Substitutions in an antibody Fv against a bacterial thioesterase domain-containing protein

The target, a bacterial thioesterase domain-containing protein: MSNDIMNYLDKDRFAAFVGIKLVEVKPGYAIARLEITDDHLNAVNIVQGGVIFTLADFAFAAASNSHGQVSLGINANISYFQPPQGKIITAIAKEVFINKKIASYNVEIFDEDEKIIARFTGMVYRKKDELPID

The starting Fv (numbered sequentially along each chain, with H: for heavy, L: for light and no prefix for target residues): VH: QVQLVQSGAEVKKPGASVKVSCKASGYTFTYIDIHWVRQAPGQGLEWMGYINPYFGETKYNEKFKGKATMTSDTSASTAYMELSSLRSDDTAVYYCARNRYSATGLGYWGQGTTVTVSS VL: DIVMTQSPSTLSASVGDRVTITCKASQSVSNELAWYQQKPGKAPKLLISDATRLRSGVPSRFSGSGSGTEFTLTISSLQPDDFATYFCQQLVSTPYTFGQGTKLEIK

Predicted structure:
Amino acid sequence: MSNDIMNYLDKDRFAAFVGIKLVEVKPGYAIARLEITDDHLNAVNIVQGGVIFTLADFAFAAASNSHGQVSLGINANISYFQPPQGKIITAIAKEVFINKKIASYNVEIFDEDEKIIARFTGMVYRKKDELPID
Amino acid sequence: QVQLVQSGAEVKKPGASVKVSCKASGYTFTYIDIHWVRQAPGQGLEWMGYINPYFGETKYNEKFKGKATMTSDTSASTAYMELSSLRSDDTAVYYCARNRYSATGLGYWGQGTTVTVSS
Amino acid sequence: DIVMTQSPSTLSASVGDRVTITCKASQSVSNELAWYQQKPGKAPKLLISDATRLRSGVPSRFSGSGSGTEFTLTISSLQPDDFATYFCQQLVSTPYTFGQGTKLEIK
């Protein structure tokens, strides 16, 4: 079941373009990773905030859709604490609340030294439709 | 900094049980699995299994099913491994360990707990 | 279970030598392979992740290569601090098996 969802979410073309890898998906939980390249840097050679947001948003989407229902983001907020050290950043998404219609998630983003670099919160609307997975 | 601190050495007689603890600090305990690895005297490393503290989910190496029981206490940030019906060939050092977030492999290790089973 | 076979079991070498330790998997483990160093009385130390990724704080004389079923750990110029036992481990499927170890000794 989680492998089917992982295979489906790995088809995200924008996440693939950025270089994001889905590491793990479980009910209400996900881990995603990104290796930083020069294409991810801003004008002052720091990881662009939009890249960090995209990584967090991908983990959020994985965790929120992990129950099998189509879930669409309706709110997202990110706070950036510090630039990452090293080349790898990791997002860990955890479910805070879920009912029939909505669910809420926290995502923490860490650098290679496991220091927190950002925090993301998001909310989804849960549709009746099931994900098109086999 | 991430630390895994294990309980002290144990000397047990055959047939007894032992419970080894692994107290985690420096990170959110529920974010990642805790693995258990054994090393008999003069021997290599054997993976015993893991516990996911968030779900309480365990995965055991088949060799240790029935011998080992892995639990965790999230309020204490502590993982446990109990060995039952001890035999002399259960004499070993037992380690807890966890992965790094960014990479494959067990990046953080406890100091090890020596369990000696002698008649 | 995936069997990890290391060779050689024991390796004698001198300071300054280039040494190579191999690890063979009984089936493909992709790049999900780690290398560890263990000194007597100590817990193992992760040296290399994902077959080739050198961990922070590990000297650059250590390197890993390979994918699929055959992997190598290379120490380009052996130092006194490198005498230890080395283990590989696959992390693709449970049980996450280790190789039997390679003891690196001073000649």

All structures and effects on binding described here come from computational prediction, not from laboratory measurement.

1. Suppose we introduce H:F55W + H:S102Q: what happens to binding? In the starting design, our first incumbent, H:Phe55 rests against target Lys26, Pro27 and Tyr29, and H:Ser102 against Ile88. Prediction: binding decreases sharply. The variant cannot be placed reliably on the target, so its contacts are unknown. Both side chains grow and may crowd their neighbours, but neither can be blamed alone.

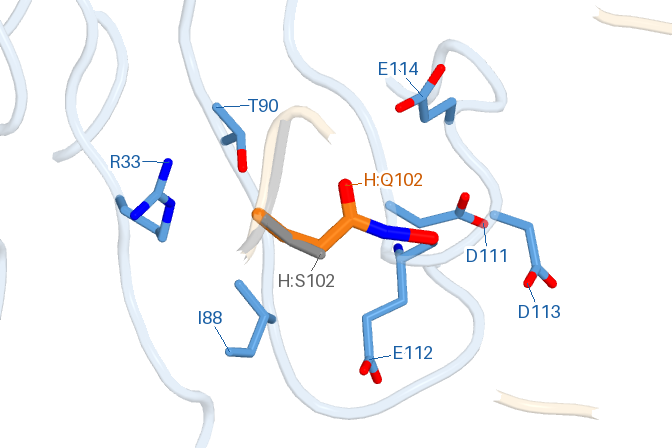
H:S102Q near target Arg33, Ile88, Thr90 and Glu112, with the old side chain gray, the new one orange and target residues blue. The close-ups each come from a single predicted structure, whose polar contacts are dashed; the text counts only contacts that most of the models share.

2. Would you expect H:F55R + H:Y101N to help the binder engage? H:Phe55 lies on the Lys26 patch, while H:Tyr101 covers Thr90, Ile92, Phe110 and Glu114 and makes backbone hydrogen bonds to Arg33 and Glu114. Prediction: no, it should greatly hinder engagement. No dependable binding arrangement emerges. Losing two aromatic rings probably removes useful packing, and arginine would bring a positive charge close to Lys26.

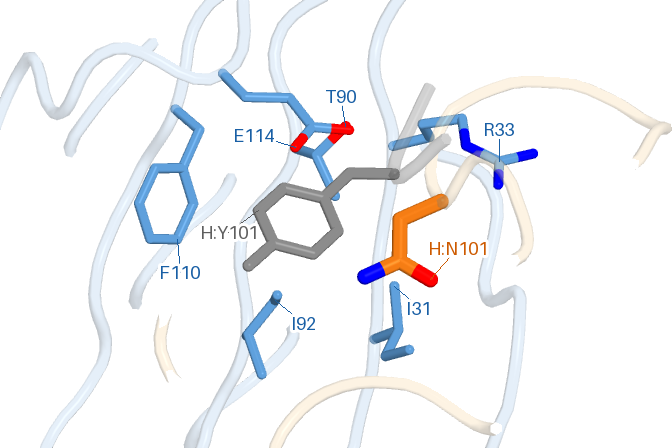
H:Y101N, overlaid on the incumbent's pose, with target Arg33, Thr90, Ile92, Phe110 and Glu114.

3. Can we make L:R53F without worrying about losing binding? L:Arg53, in CDR-L2, forms a salt bridge with Glu35 and leans on Ile88. Prediction: yes, binding should hold steady. The phenylalanine only grazes Glu35, which suggests that the salt bridge contributes little here, as is common for ion pairs exposed to water. With no clear gain, the substitution is not kept.

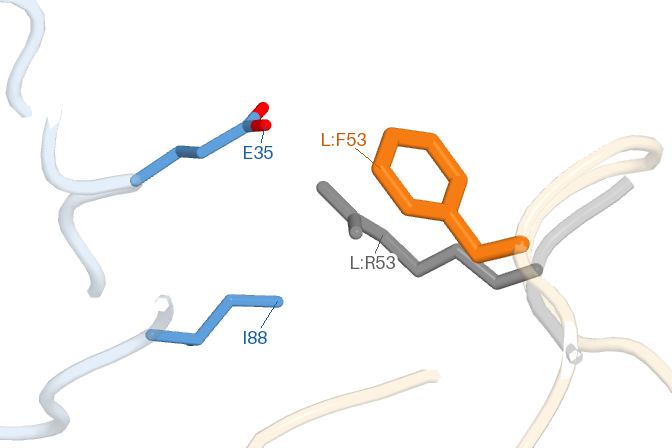
L:R53F beside target Glu35 and Ile88.

4. If we make H:Y54E + H:Y101E, do we lose affinity? H:Tyr54 lies along Lys94, and H:Tyr101 spans Thr90, Ile92, Phe110 and Glu114. Prediction: yes, computed affinity falls steeply, and the incumbent stays. The complex is too uncertain to read contacts from. Glutamate might pair with Lys94, but at H:101 it would face a largely nonpolar patch and the like charge of Glu114, a plausible cause of the loss.

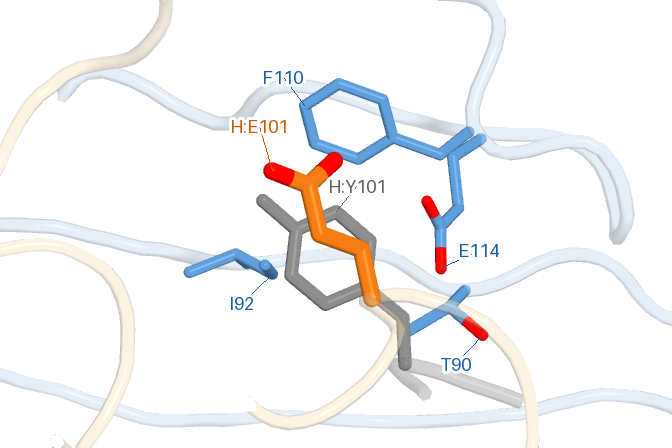
H:Y101E with target Thr90, Ile92, Phe110 and Glu114.

5. What is the impact of H:N99K + H:S102H on binding strength? Both sit in CDR-H3, where H:Asn99 just brushes Glu114 and H:Ser102 meets Ile88. Prediction: modelled binding strength decreases greatly, so the pair is dropped. Lysine near a glutamate looks attractive, yet no trustworthy complex results. The loop may lack room for one or both of the larger side chains.

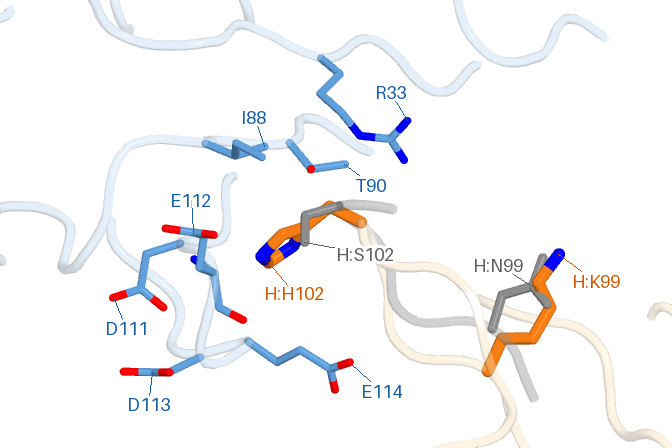
H:N99K + H:S102H with target Arg33, Ile88, Thr90 and Asp111 through Glu114.

6. How does H:Y101L + H:S102Q affect affinity? These neighbours together cover the target from Ile88 across Thr90 and Ile92 to Phe110 and Glu114. Prediction: affinity is expected to decrease markedly, leaving the incumbent in place. The binder's position becomes uncertain. Leucine stays hydrophobic but may be a poor stand-in for a broad, flat ring. The glutamine, also present in step 1, could equally be responsible.

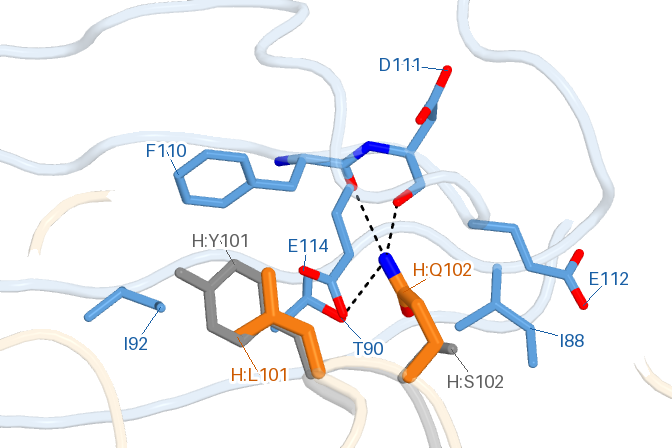
H:Y101L + H:S102Q among target Ile88, Thr90, Ile92, Phe110 and Glu114.

7. What happens to binding if we introduce H:N52L + H:S102P? H:Asn52, in CDR-H2, is in marginal contact with Lys26, and H:Ser102 sits against Ile88. Prediction: binding should decrease substantially, and neither substitution is kept. There is no reliable structure to inspect. Proline restricts the backbone and removes its amide hydrogen, which could reshape CDR-H3, while leucine offers no polar partner to Lys26.

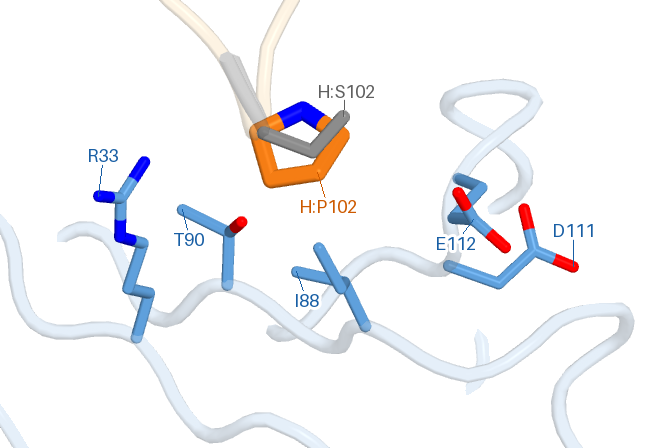
H:S102P near target Arg33, Ile88, Thr90 and Glu112.

8. Should H:R98N + H:Y108K help the binder engage the target? Both original residues meet Glu114, H:Arg98 through a salt bridge and H:Tyr108 through packing. Prediction: no, engagement should suffer badly, and the incumbent stands. The variant finds no convincing placement. One reading is that a lysine at H:108 cannot replace the arginine's charge pairing with Glu114, though the lost ring may also matter.

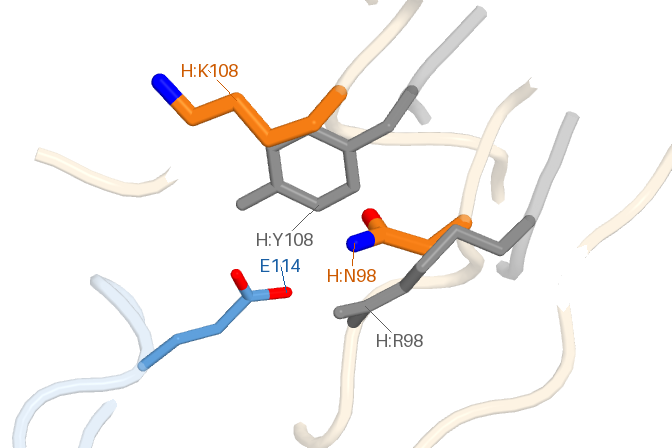
H:R98N + H:Y108K around target Glu114.

9. Can we order H:Y31N without fear of losing binding? H:Tyr31, in CDR-H1, presses on Ile92, Lys94, Glu108 and Phe110, hydrogen bonds to Glu108, and has a backbone hydrogen bond to Tyr29. Prediction: yes, binding should improve greatly, and this variant becomes the incumbent. Asparagine keeps the Tyr29 bond and the Ile92 contact, and now hydrogen bonds to Lys94. A compact polar group apparently suits these target strands better than a bulky ring, even though it touches less of them.

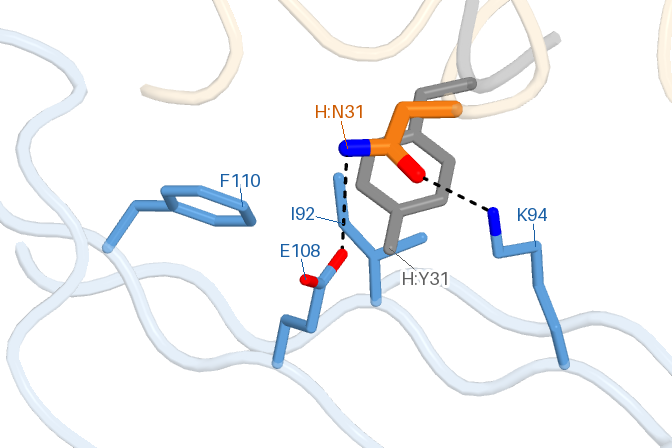
H:Y31N with target Ile92, Lys94, Glu108 and Phe110.

10. Do we lose affinity with H:N52K + H:R100I? H:Asn52 only skims Lys26 and Tyr29, while H:Arg100 hydrogen bonds to the backbone of Glu112. Prediction: no, we gain computed affinity, and both substitutions join the incumbent. H:Lys52 forms a salt bridge with Glu24 and lies against Lys26, and a close approach between the like charges of H:Asp33 and Glu24 disappears. H:Ile100 gives up the hydrogen bond and scarcely reaches Arg33 and Glu114. Better charge matching at Glu24 is the likelier explanation, although the two changes are not tested separately.

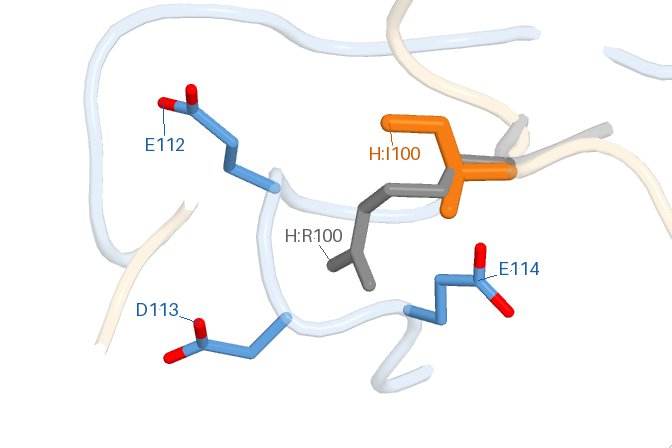
H:R100I beside target Glu112, Asp113 and Glu114.

11. What does H:I32T + H:G105A do to binding strength? H:Ile32 makes glancing contact with Tyr29, and H:Gly105 has no consistent partner on the target. Prediction: modelled binding strength increases, giving a new incumbent. Neither new residue holds a lasting target contact. Elsewhere, H:Asn31 loses its backbone bond to Tyr29, H:Tyr54 its bond to the Glu95 backbone, and H:Tyr101 its contact with Ile92. The contacts do not explain the gain; a change in loop shape is one possibility.

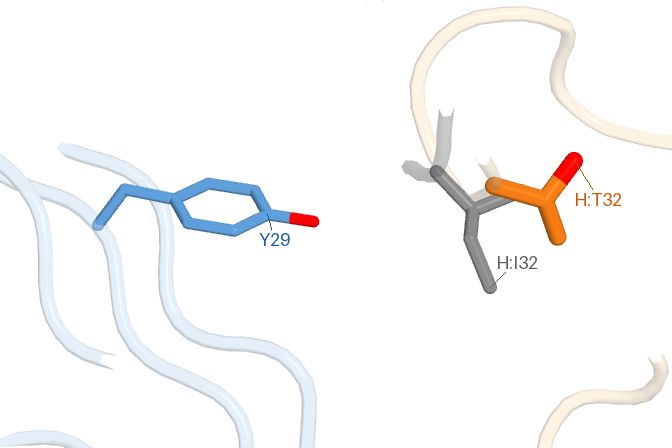
H:I32T with target Tyr29.

12. How would you rate the effect of H:Y101K + H:S102E on affinity? H:Tyr101 now rests on Thr90, Phe110 and Glu114, with backbone hydrogen bonds to Arg33, Thr90 and Glu114. H:Ser102 touches Ile88 and has its own backbone bond to Arg33. Prediction: expected affinity decreases drastically, and the pair is rejected. No well-defined complex forms in the model. Burying charges against Phe110 and Ile88 is probably costly, and the nearby acidic loop may repel the glutamate.

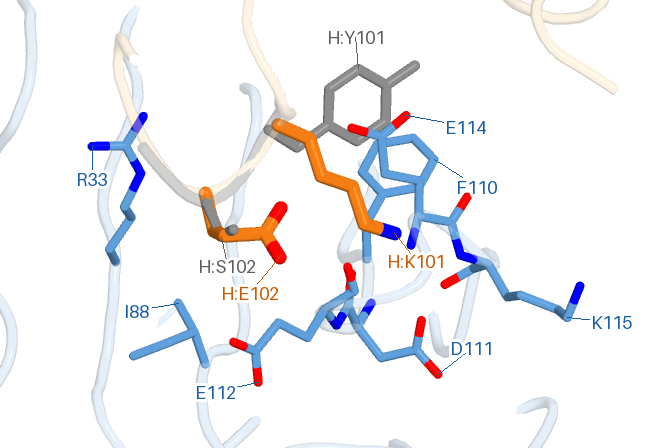
H:Y101K + H:S102E, overlaid on the incumbent's pose, with target Arg33, Ile88, Phe110, Glu112 and Glu114.

13. Say we introduce H:I100F: what happens to binding? H:Ile100 has only faint contact with Arg33 and Glu114. Prediction: binding is expected to decrease, so isoleucine stays. Phenylalanine touches the same residues just as lightly, leaving the loss unexplained by contacts. The ring may be harder to accommodate within CDR-H3.

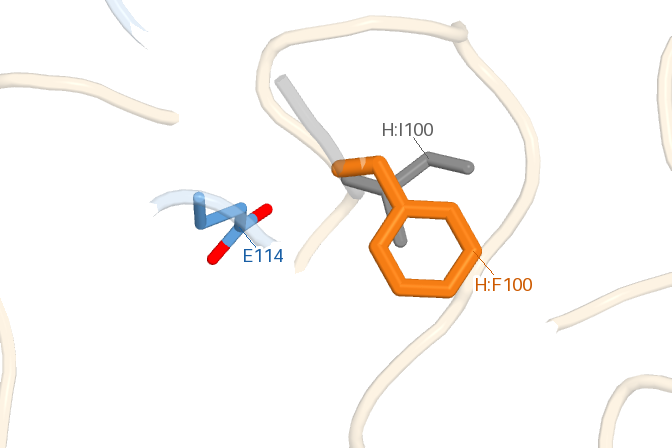
H:I100F near target Glu114.

14. Would you expect H:S102A + H:T104S to aid engagement? H:Ser102 contacts Ile88 and makes a backbone hydrogen bond to Arg33, which H:Thr104 just reaches. Prediction: no, engagement seems unaffected in the model, and the incumbent is retained. Alanine preserves the backbone bond without the Ile88 contact, and H:Ser104 has no persistent partner. This suggests that the hydroxyl at H:102 is dispensable when the residue stays small.

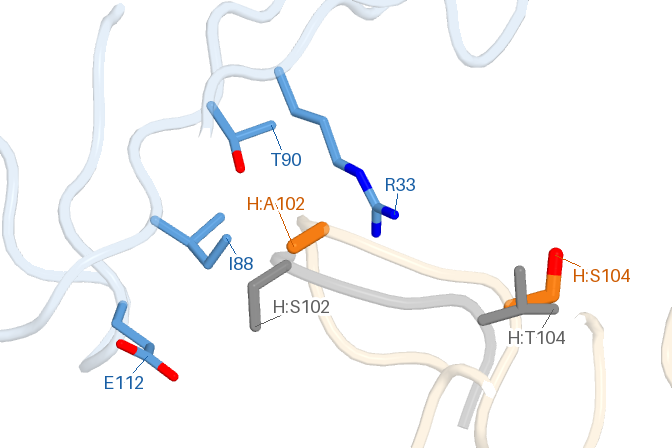
H:S102A + H:T104S with target Arg33, Ile88, Thr90 and Glu112.

15. Can we make H:T28W + H:N31Y without risking binding? H:Thr28 lightly touches Lys94, while H:Asn31 hydrogen bonds to it and sits on Ile92. Prediction: no, binding is expected to drop a long way, and the incumbent stays. The tyrosine regains its broad packing and its bond to Glu108, which the tryptophan merely grazes. L:Ser56 gains a hydrogen bond to Asp113, and H:Lys52 loses its packing against Lys26. Step 9 points to the loss of asparagine as a likely cause, though tryptophan may contribute.

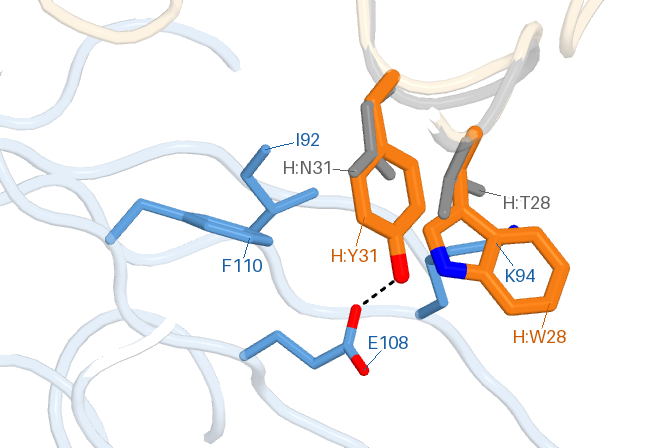
H:T28W + H:N31Y with target Ile92, Lys94, Glu108 and Phe110.

16. If we make H:S102Q + L:R53E, do we lose affinity? Both original residues touch Ile88; H:Ser102 also has its backbone bond to Arg33, and L:Arg53 now forms salt bridges with Glu35 and Glu112. Prediction: yes, computed affinity falls, and the pair is set aside. Glutamine keeps the serine's contacts, but L:Glu53 no longer engages the target. H:Tyr101 loses its backbone bond to Thr90, while L:Ser56 gains a hydrogen bond to Asp113. Repulsion from the target's glutamates is plausible, as is a shift of CDR-H3 around the glutamine.

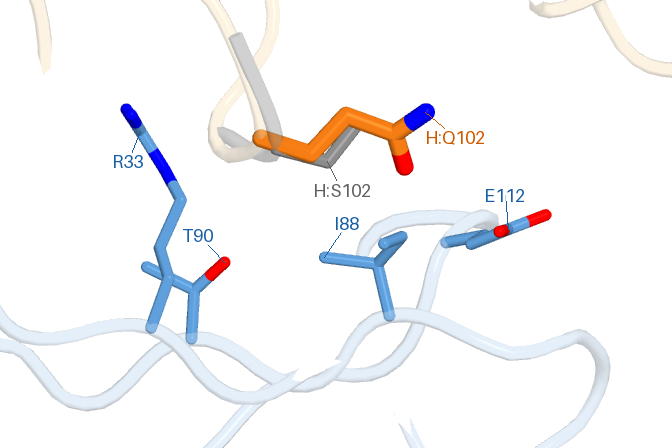
H:S102Q with target Arg33, Ile88, Thr90 and Glu112.

The best design overall is the incumbent from step 11, which carries H:Y31N + H:I32T + H:N52K + H:R100I + H:G105A. Its interface is modelled with confidence, and it is predicted to bind far better than the start.

Its sequence: VH: QVQLVQSGAEVKKPGASVKVSCKASGYTFTNTDIHWVRQAPGQGLEWMGYIKPYFGETKYNEKFKGKATMTSDTSASTAYMELSSLRSDDTAVYYCARNIYSATALGYWGQGTTVTVSS VL: DIVMTQSPSTLSASVGDRVTITCKASQSVSNELAWYQQKPGKAPKLLISDATRLRSGVPSRFSGSGSGTEFTLTISSLQPDDFATYFCQQLVSTPYTFGQGTKLEIK

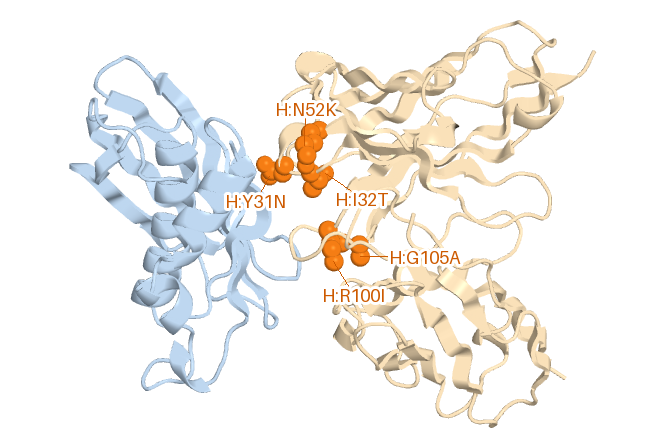
The whole final complex, with the target pale blue, the binder pale orange and the side chains that differ from the start as orange spheres.

What does this target want from a binder? The predictions favor an interface carried mainly by the heavy chain. In CDR-H3, H:Tyr101 covers Thr90, Phe110 and Glu114, while positively charged H:Arg98 pairs with Glu114. In CDR-H1, the small polar residues H:Thr30 and H:Asn31 hydrogen bond to Lys94, and asparagine over tyrosine at H:31 is the clearest single preference. In CDR-H2, aromatic H:Tyr54 and H:Phe55 rest on Tyr29 and neighbouring lysines, while H:Lys52 and H:Glu57 complement the charges of Glu24 and Lys26.

The predictions also favor a small residue, serine or alanine, at H:102, isoleucine over phenylalanine at H:100, and H:Thr32 together with H:Ala105. L:Arg53 pairs with Glu35 and Glu112, although phenylalanine does about as well in the starting design. The predictions argue against replacing H:Tyr101, altering the CDR-H2 aromatics, removing H:Arg98 together with H:Tyr108, placing a larger residue or proline at H:102, and making L:53 acidic. Each of those cautions comes from paired substitutions, so the share of any one residue remains an inference.